Interviewer: The target is the Fe-S protein YdhL (DUF1289 family) from Comamonadaceae: MTEQVDKPVELPVASPAPLAARTKQVRVTGAFAADYADIVPSPCVSLCKMNADRSHCIGCYRSIDEIRAWSKADTAERQQIWLQALGRAGLGTNGRPLLPTV

The starting nanobody is: DVQLVESGGGLVQAGGSLRLSCAASGFTSKIIFMFWGRQAPGKGREWVSGIVGSGKTTFYASSVKGRFTISRDNAKNTLYLQMNNLKPEDTALYYCATIALVKTAVLELEAYWGQGTQVTVSS

Backbone model:
Amino acid sequence: MTEQVDKPVELPVASPAPLAARTKQVRVTGAFAADYADIVPSPCVSLCKMNADRSHCIGCYRSIDEIRAWSKADTAERQQIWLQALGRAGLGTNGRPLLPTV
Amino acid sequence: DVQLVESGGGLVQAGGSLRLSCAASGFTSKIIFMFWGRQAPGKGREWVSGIVGSGKTTFYASSVKGRFTISRDNAKNTLYLQMNNLKPEDTALYYCATIALVKTAVLELEAYWGQGTQVTVSS
């Protein structure tokens, strides 16, 4: 059984609801604009726990390497970390589940 | 147009191996993530394995780790899944998916899915 908007199986990933909410907050700041030049807010949602295969955090969907790299990353690198995390979570930069195109 | 075409499925005995391919074409934007999912009849979709667009980092569901290997041929824009030591519970429609950056004024992601290839593992 499903638990999300329209309750479909969107992608075969863990529940991304905290990251979805964070993504929407961060989008409002303009941080996903292609020409953004300020400090990119982090995807951290205060859930500091890795998934079973330890490939990423269950809250923010970043890998350990991405978490370690965050503090020294520039704006473009932080945006790239966001895109990798969102891809793992099956979310767009609007915080909504990605739709299949086929 | 973007297309993802899976191949390599079939009927195989338990303990056997198959190699799935996913040919990706029509992408004009940066691929961020590619992955394999599967869906058994009457069950929900299950994430299987993923690889970042650069090919450097791979991810596996615990149920397949050690048995399946994901890889990508960047020159051919093709995603592979080598499946070894197959079990009846691996029986499913296997589909590939791609998440790509759509370059606009705002960074956007889009997901694309193939139609899938059937894998059937007999006992």

Every structure and binding effect here is computed, not measured.

Numbering straight along each chain, what happens with F33M and E110Y in the binder?

Designer: Phe33 in CDR1 only grazes target Gly87, as Glu110 in CDR3 does target Leu98. The pair is predicted to strengthen binding, making this mutant the incumbent, the best design so far and the base for further substitutions. Met33 rests against target Gly87 and Arg88, while Tyr110 has no lasting contact. The binder shifts, and its Leu107 leaves target Leu83. Flexible methionine may fit the helix better, but neither substitution is tested alone.

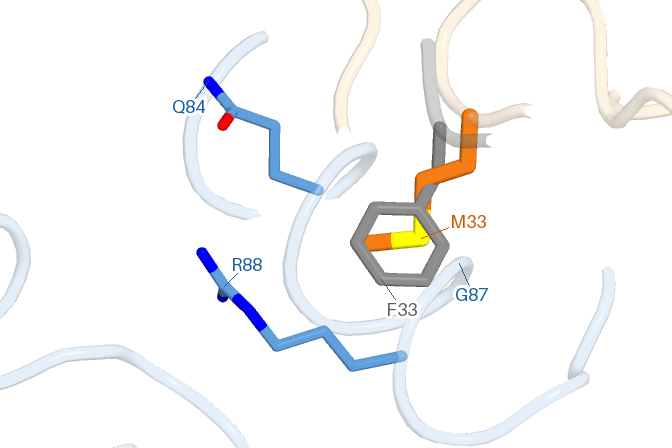
F33M near target Gln84, Gly87 and Arg88, with the old side chain gray, the new one orange and target residues blue. Throughout, dashed lines are the polar contacts of just the one model drawn; the text goes by what most predictions agree on, which may be fewer bonds.

Interviewer: What about T57M in CDR2?

Designer: Thr57 has no stable partner on the target. Methionine is predicted to weaken binding, so threonine stays. Met57 reaches target Ser63, and binder Leu107 regains target Leu83, but the binder moves, perhaps into a poorer overall fit.

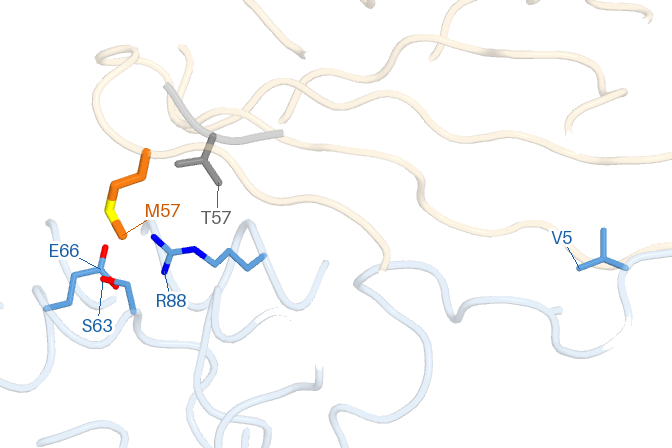
T57M with target Val5, Ser63, Glu66 and Arg88.

Interviewer: And L107T in CDR3?

Designer: Leu107 lies against target Phe32, Ala34 and Gln79, and its backbone hydrogen-bonds to target Thr93 and the backbone of Phe32. This mutant is predicted to weaken binding greatly and is dropped. No reliable pose emerges; threonine is probably too short and polar to replace leucine.

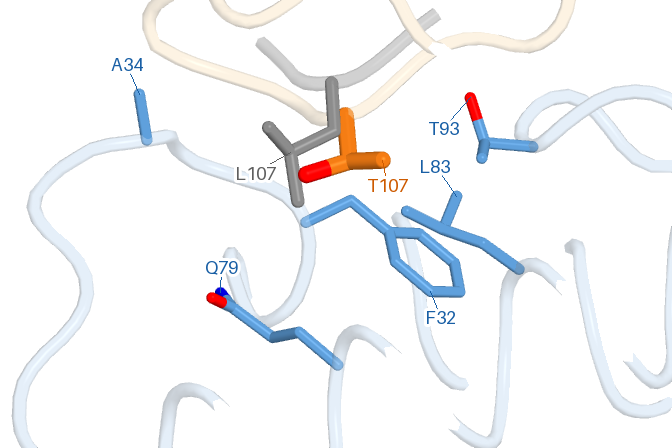
L107T laid onto the incumbent's pose, with target Phe32, Ala34, Gln79, Leu83 and Thr93.

Interviewer: How does L107N compare?

Designer: It replaces the same leucine beside target Phe32, Ala34 and Gln79. It too is predicted to weaken binding sharply, so Leu107 remains. The binder again cannot be placed with confidence. Asparagine is close to leucine in size, which suggests that hydrophobic character matters here.

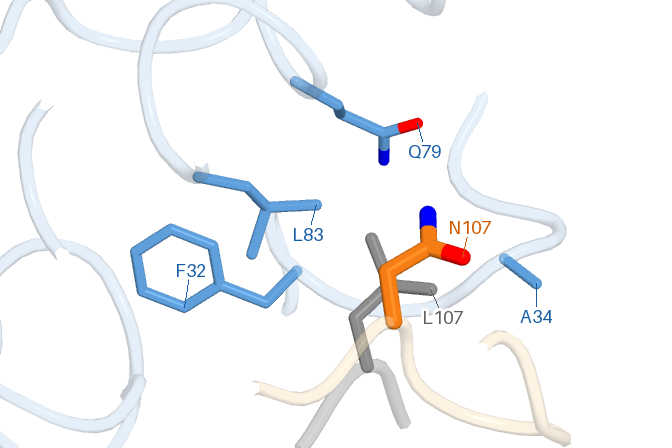
L107N with target Phe32, Ala34, Gln79 and Leu83.

Interviewer: What does T104P do in the same loop?

Designer: Thr104 only brushes target Ala34. Proline is predicted to strengthen binding and joins the incumbent. It touches Ala34 just as lightly, and the binder shifts: its Val106 leaves target Phe32, and its Leu107 loses the backbone bond to Phe32 and the contact with Ala34. The contacts do not explain the gain, though proline may stiffen the loop usefully.

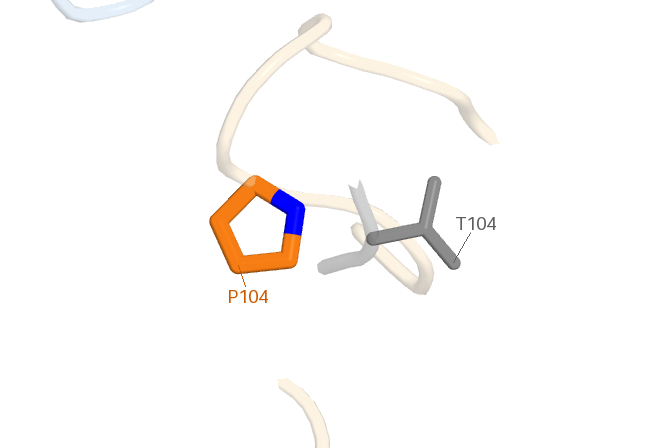
T104P with the old binder laid onto the new pose and no target residue close enough to draw.

Interviewer: And A111S, near the end of CDR3?

Designer: Ala111 sits against target Leu98. The substitution is predicted to weaken binding, and alanine stays. Serine keeps that contact and hydrogen-bonds to the backbone of Leu98 in a shifted pose. The bond may not repay the cost of taking a hydroxyl out of water.

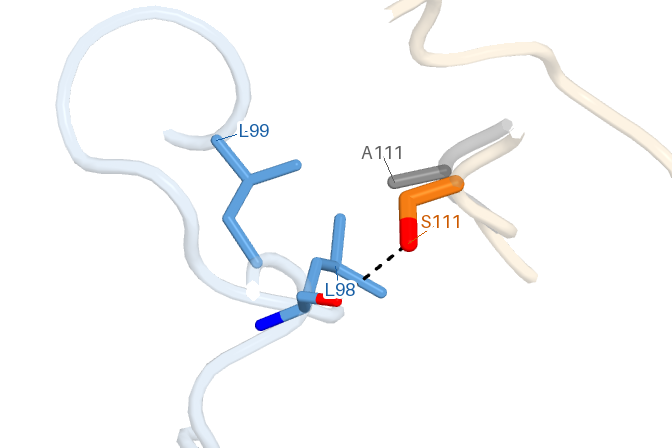
A111S with target Leu98 and Leu99.

Interviewer: What comes of L107F?

Designer: Leu107 now touches target Phe32 and Gln79, with its backbone bonded to target Thr93. Predicted binding is about the same, so the incumbent stands. Phenylalanine keeps those contacts and adds target Ala33, Ala34 and Leu83. The site seems to accept either large hydrophobic residue without rewarding extra bulk.

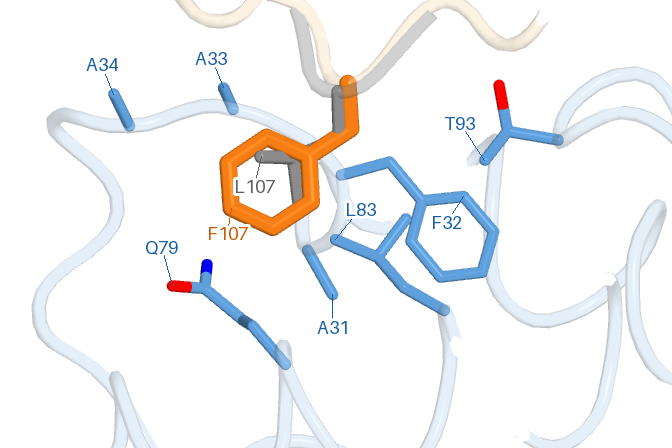
L107F with target Ala31, Phe32, Ala33, Ala34, Gln79, Leu83 and Thr93.

Interviewer: How about F35Y with T57D?

Designer: Phe35 in CDR1 has no persistent contact, and Thr57 now skims target Arg88. Together they are predicted to strengthen binding, and both carry forward. Tyr35 hydrogen-bonds to the backbone of target Gly87 and Arg88 and leans on target Leu99. Asp57 forms a salt bridge with Arg88, despite lying near the target's like-charged Asp65 and Glu66. Either the added hydroxyl or the new charge could be responsible.

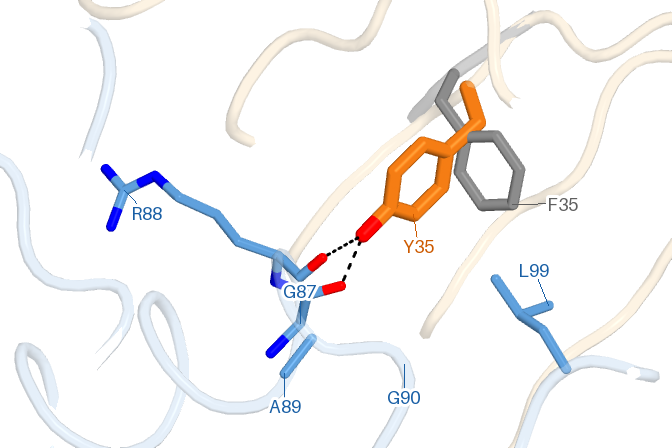
F35Y with target Gly87, Arg88, Ala89, Gly90 and Leu99.

Interviewer: What about I99L in CDR3?

Designer: Binder Ile99 contacts target Gly87, Leu98 and Leu99. Leucine is predicted to strengthen binding, giving a new incumbent. It keeps only target Leu99, which binder Trp113 in the framework now touches too. Moving the side chain's branch point may let its neighbours settle more comfortably.

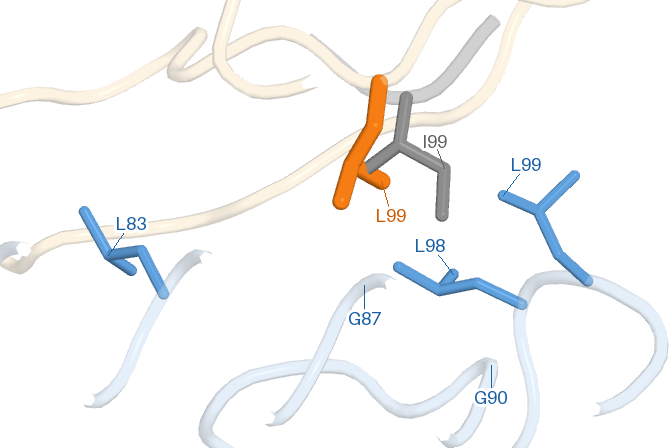
I99L with target Leu83, Gly87, Gly90, Leu98 and Leu99.

Interviewer: And L99Y at that position?

Designer: The binder's Leu99 rests on the target's Leu99. Tyrosine is predicted to weaken binding severely, so leucine is retained. The ring touches target Gly87, Gly90, Leu91, Leu98 and Leu99, with hydrogen bonds to the backbone of Gly90 and Leu91. Despite those contacts, it may be too large for a space that suits leucine.

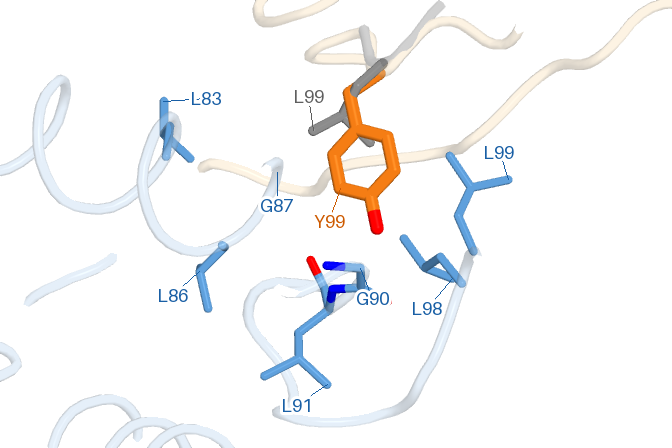
L99Y with target Leu83, Leu86, Gly87, Gly90, Leu91, Leu98 and Leu99.

Interviewer: What happens with F59N and A111V?

Designer: Phe59 in CDR2 lies on target Val102, and Ala111 now on target Leu99. This mutant is predicted to weaken binding and is set aside. Asn59 merely grazes target Asp53, Ser55, His56 and Arg88, while Val111 touches target Leu98 and Leu99. In the binder's framework, Arg45 gains target Pro100 and Trp47 loses target Leu99. Losing the aromatic ring may be the cost, though this pair alone cannot show that.

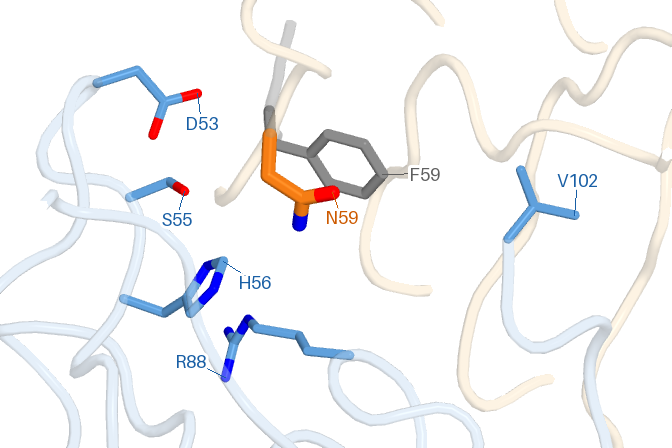
F59N with target Asp53, Ser55, His56, Arg88 and Val102.

Interviewer: And M33D with L101I?

Designer: Met33 covers target Gly87 and Arg88, and Leu101 in CDR3 meets target Leu83. The combination is predicted to weaken binding greatly, and neither is kept. There is no trustworthy pose to inspect. A buried charge or altered branching could each disturb the fit against the helix.

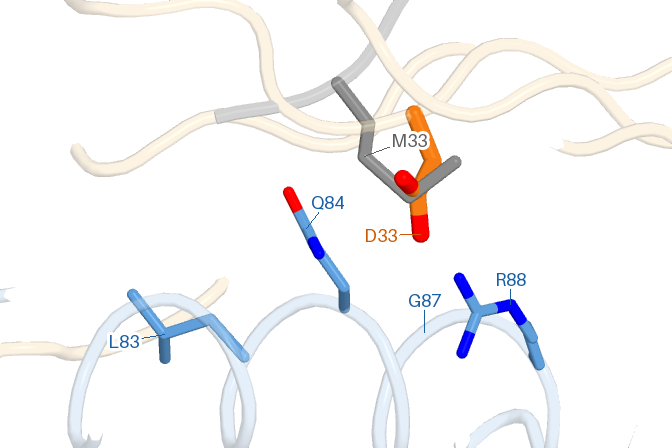
M33D with target Leu83, Gln84, Gly87 and Arg88.

Interviewer: How do K30S and V52S fare?

Designer: Lys30 in CDR1 hydrogen-bonds to target Gln80, and Val52 in CDR2 presses on target Gln84. The incumbent stays, as the serines are predicted to weaken binding substantially. Ser30 holds no contact and Ser52 hardly reaches Gln84. The pose changes, and binder Glu108 gains a salt bridge to target Arg27 and a hydrogen bond to target Thr93. These apparently cannot offset a looser hold on the helix.

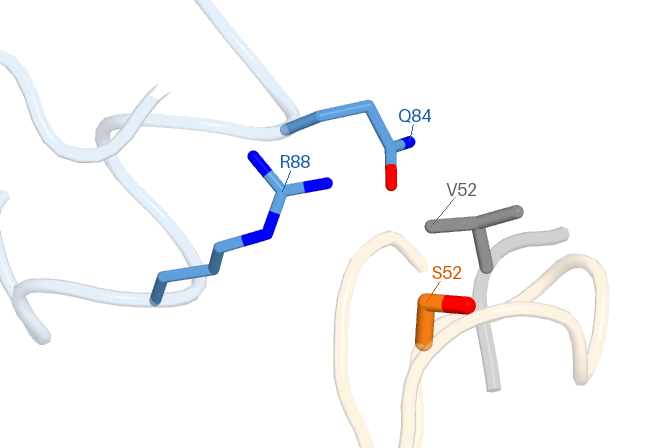
V52S with target Gln84 and Arg88.

Interviewer: What does A111V do alone?

Designer: Ala111 touches target Leu99. Valine leaves predicted binding essentially unchanged and is not adopted. It adds target Leu98 to no evident benefit. This points to F59N as the likely liability in the earlier pair.

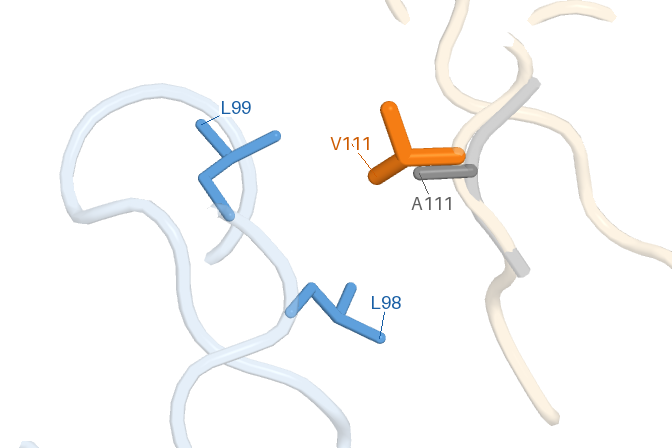
A111V with target Leu98 and Leu99.

Interviewer: And V52W?

Designer: Val52 sits on target Gln84. Tryptophan is predicted to weaken binding sharply, so valine stays. The ring spreads over target Gln84, Gly87 and Arg88, and the binder moves. Its Ile32 loses Gln84, its Met33 loses Arg88, and its Tyr35 loses the bond to Gly87. Although CDR3 gains contacts, the bulk probably pushes CDR1 out of place.

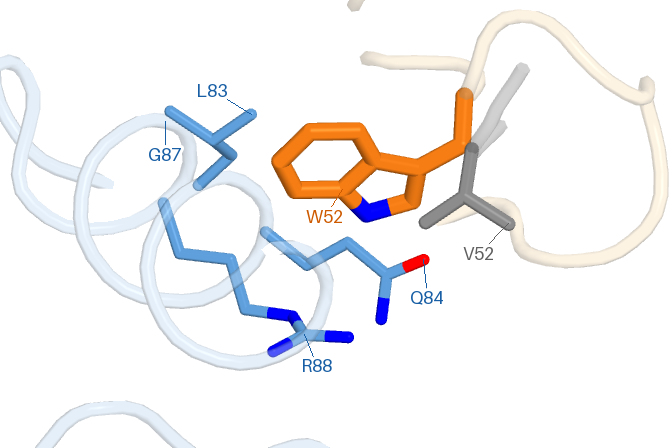
V52W with target Leu83, Gln84, Gly87 and Arg88.

Interviewer: What about L109F in CDR3?

Designer: Leu109 nestles against Leu83 and Leu86 of the target helix. This substitution is predicted to weaken binding greatly and is discarded. Phenylalanine keeps both contacts and adds target Leu91, Gly92 and Leu98. The contacts give no clear cause, but a rigid ring may crowd the site.

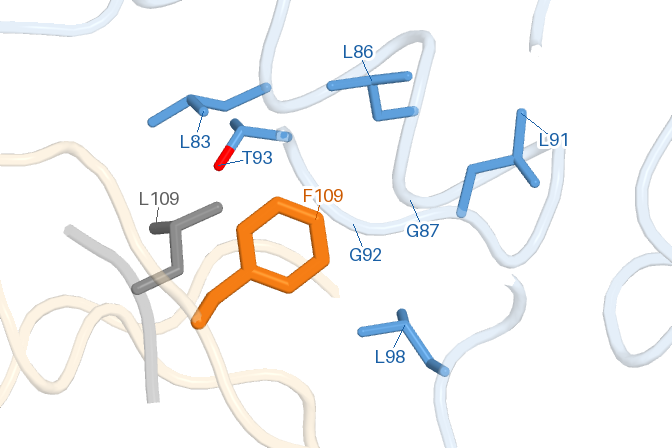
L109F with target Leu83, Leu86, Gly87, Leu91, Gly92, Thr93 and Leu98.

Interviewer: How does D57E with L107D turn out?

Designer: Asp57 pairs with target Arg88 near Asp65 and Glu66, while Leu107 touches target Phe32 and Gln79 and bonds to Thr93. The mutant is predicted to weaken binding severely, leaving the incumbent in place. Glu57 keeps the salt bridge. Asp107 lies along target Phe32, Ala33 and Ala34, bonding to the backbone of Ala34, but loses Gln79 and Thr93. Binder Ala105 also loses its backbone bond to Ala34. Harm from Asp107 would fit the other polar substitutions there, though Glu57 may contribute.

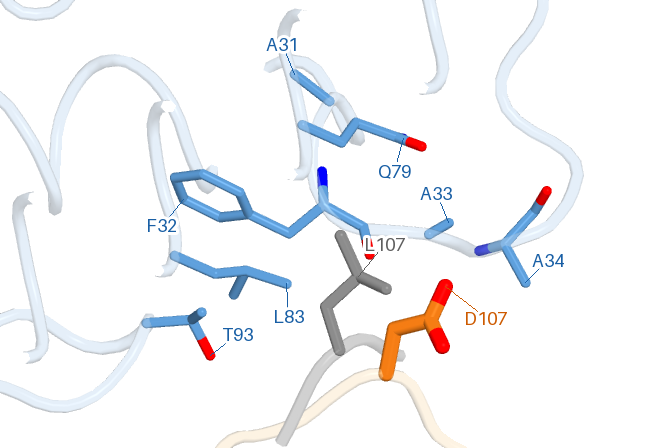
L107D with target Ala31, Phe32, Ala33, Ala34, Gln79, Leu83 and Thr93.

Interviewer: And V52S with F59Y?

Designer: Val52 contacts target Gln84, and Phe59 target Val102. Together the substitutions are predicted to weaken binding greatly, so neither carries forward. Ser52 scarcely meets Gln84, while Tyr59 keeps Val102, adds target Ser55 and Arg88, and hydrogen-bonds to that arginine. Binder Trp47 loses target Leu99. Both mutants containing V52S fare badly, which casts suspicion on it without isolating it.

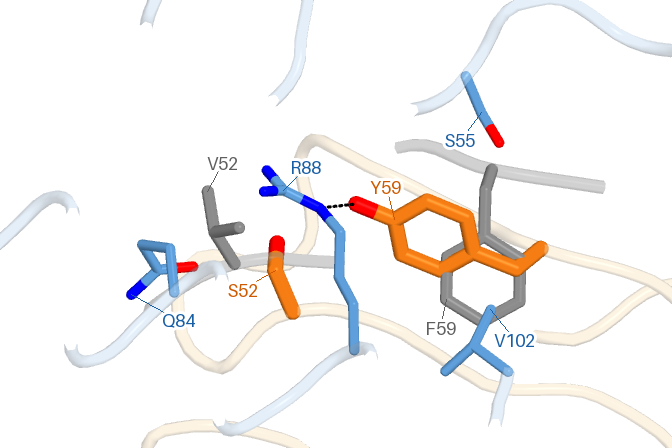
F59Y and V52S with target Ser55, Gln84, Arg88 and Val102.

Interviewer: Which design comes out best overall?

Designer: The incumbent carrying F33M, F35Y, T57D, I99L, T104P and E110Y. Together these are predicted to strengthen binding greatly over the start, with a confidently modelled interface. Its sequence is: DVQLVESGGGLVQAGGSLRLSCAASGFTSKIIMMYWGRQAPGKGREWVSGIVGSGKDTFYASSVKGRFTISRDNAKNTLYLQMNNLKPEDTALYYCATLALVKPAVLELYAYWGQGTQVTVSS

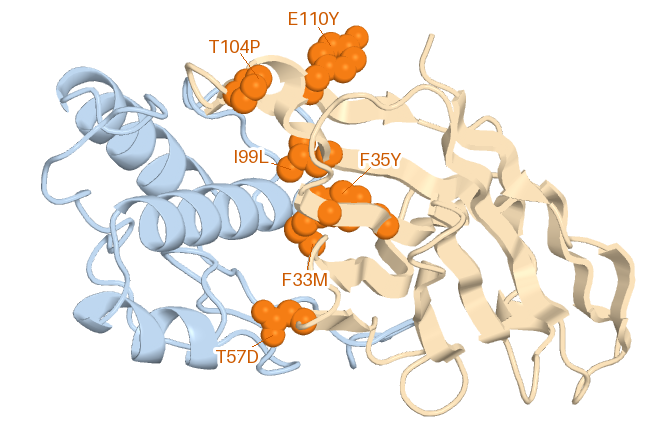
The whole final complex, with the target pale blue, the binder pale orange and side chains that differ from the start as orange spheres.

Interviewer: So what does this target want from a binder?

Designer: The predictions favor moderately sized hydrophobic side chains along the target helix from Gln79 to Arg88. Binder Ile32, Leu101 and Leu109 gather on target Leu83, binder Val52 meets target Gln84, and binder Met33 covers target Gly87 and Arg88. Binder position 107 prefers leucine or phenylalanine between target Phe32 and Gln79, and proline is favored nearby at 104.

The target loop bearing Leu99, Pro100 and Val102 offers another nonpolar patch, met by binder Tyr35, Trp47, Phe59, Leu99 and Trp113, with alanine or valine at 111.

Polar groups appear most useful where they have a specific partner: binder Lys30 with target Gln80, binder Tyr35 with the backbone of target Gly87, and binder Asp57 with target Arg88. The backbones of binder Ala105 and target Ala34 also pair up.

The predictions disfavor polar residues at binder positions 107 and 111, and the aromatic replacements at 52, 99 and 109, even though those touch more of the target. Asp33, Ser52 and Asn59 also look best avoided in the binder, although each appears only alongside another substitution.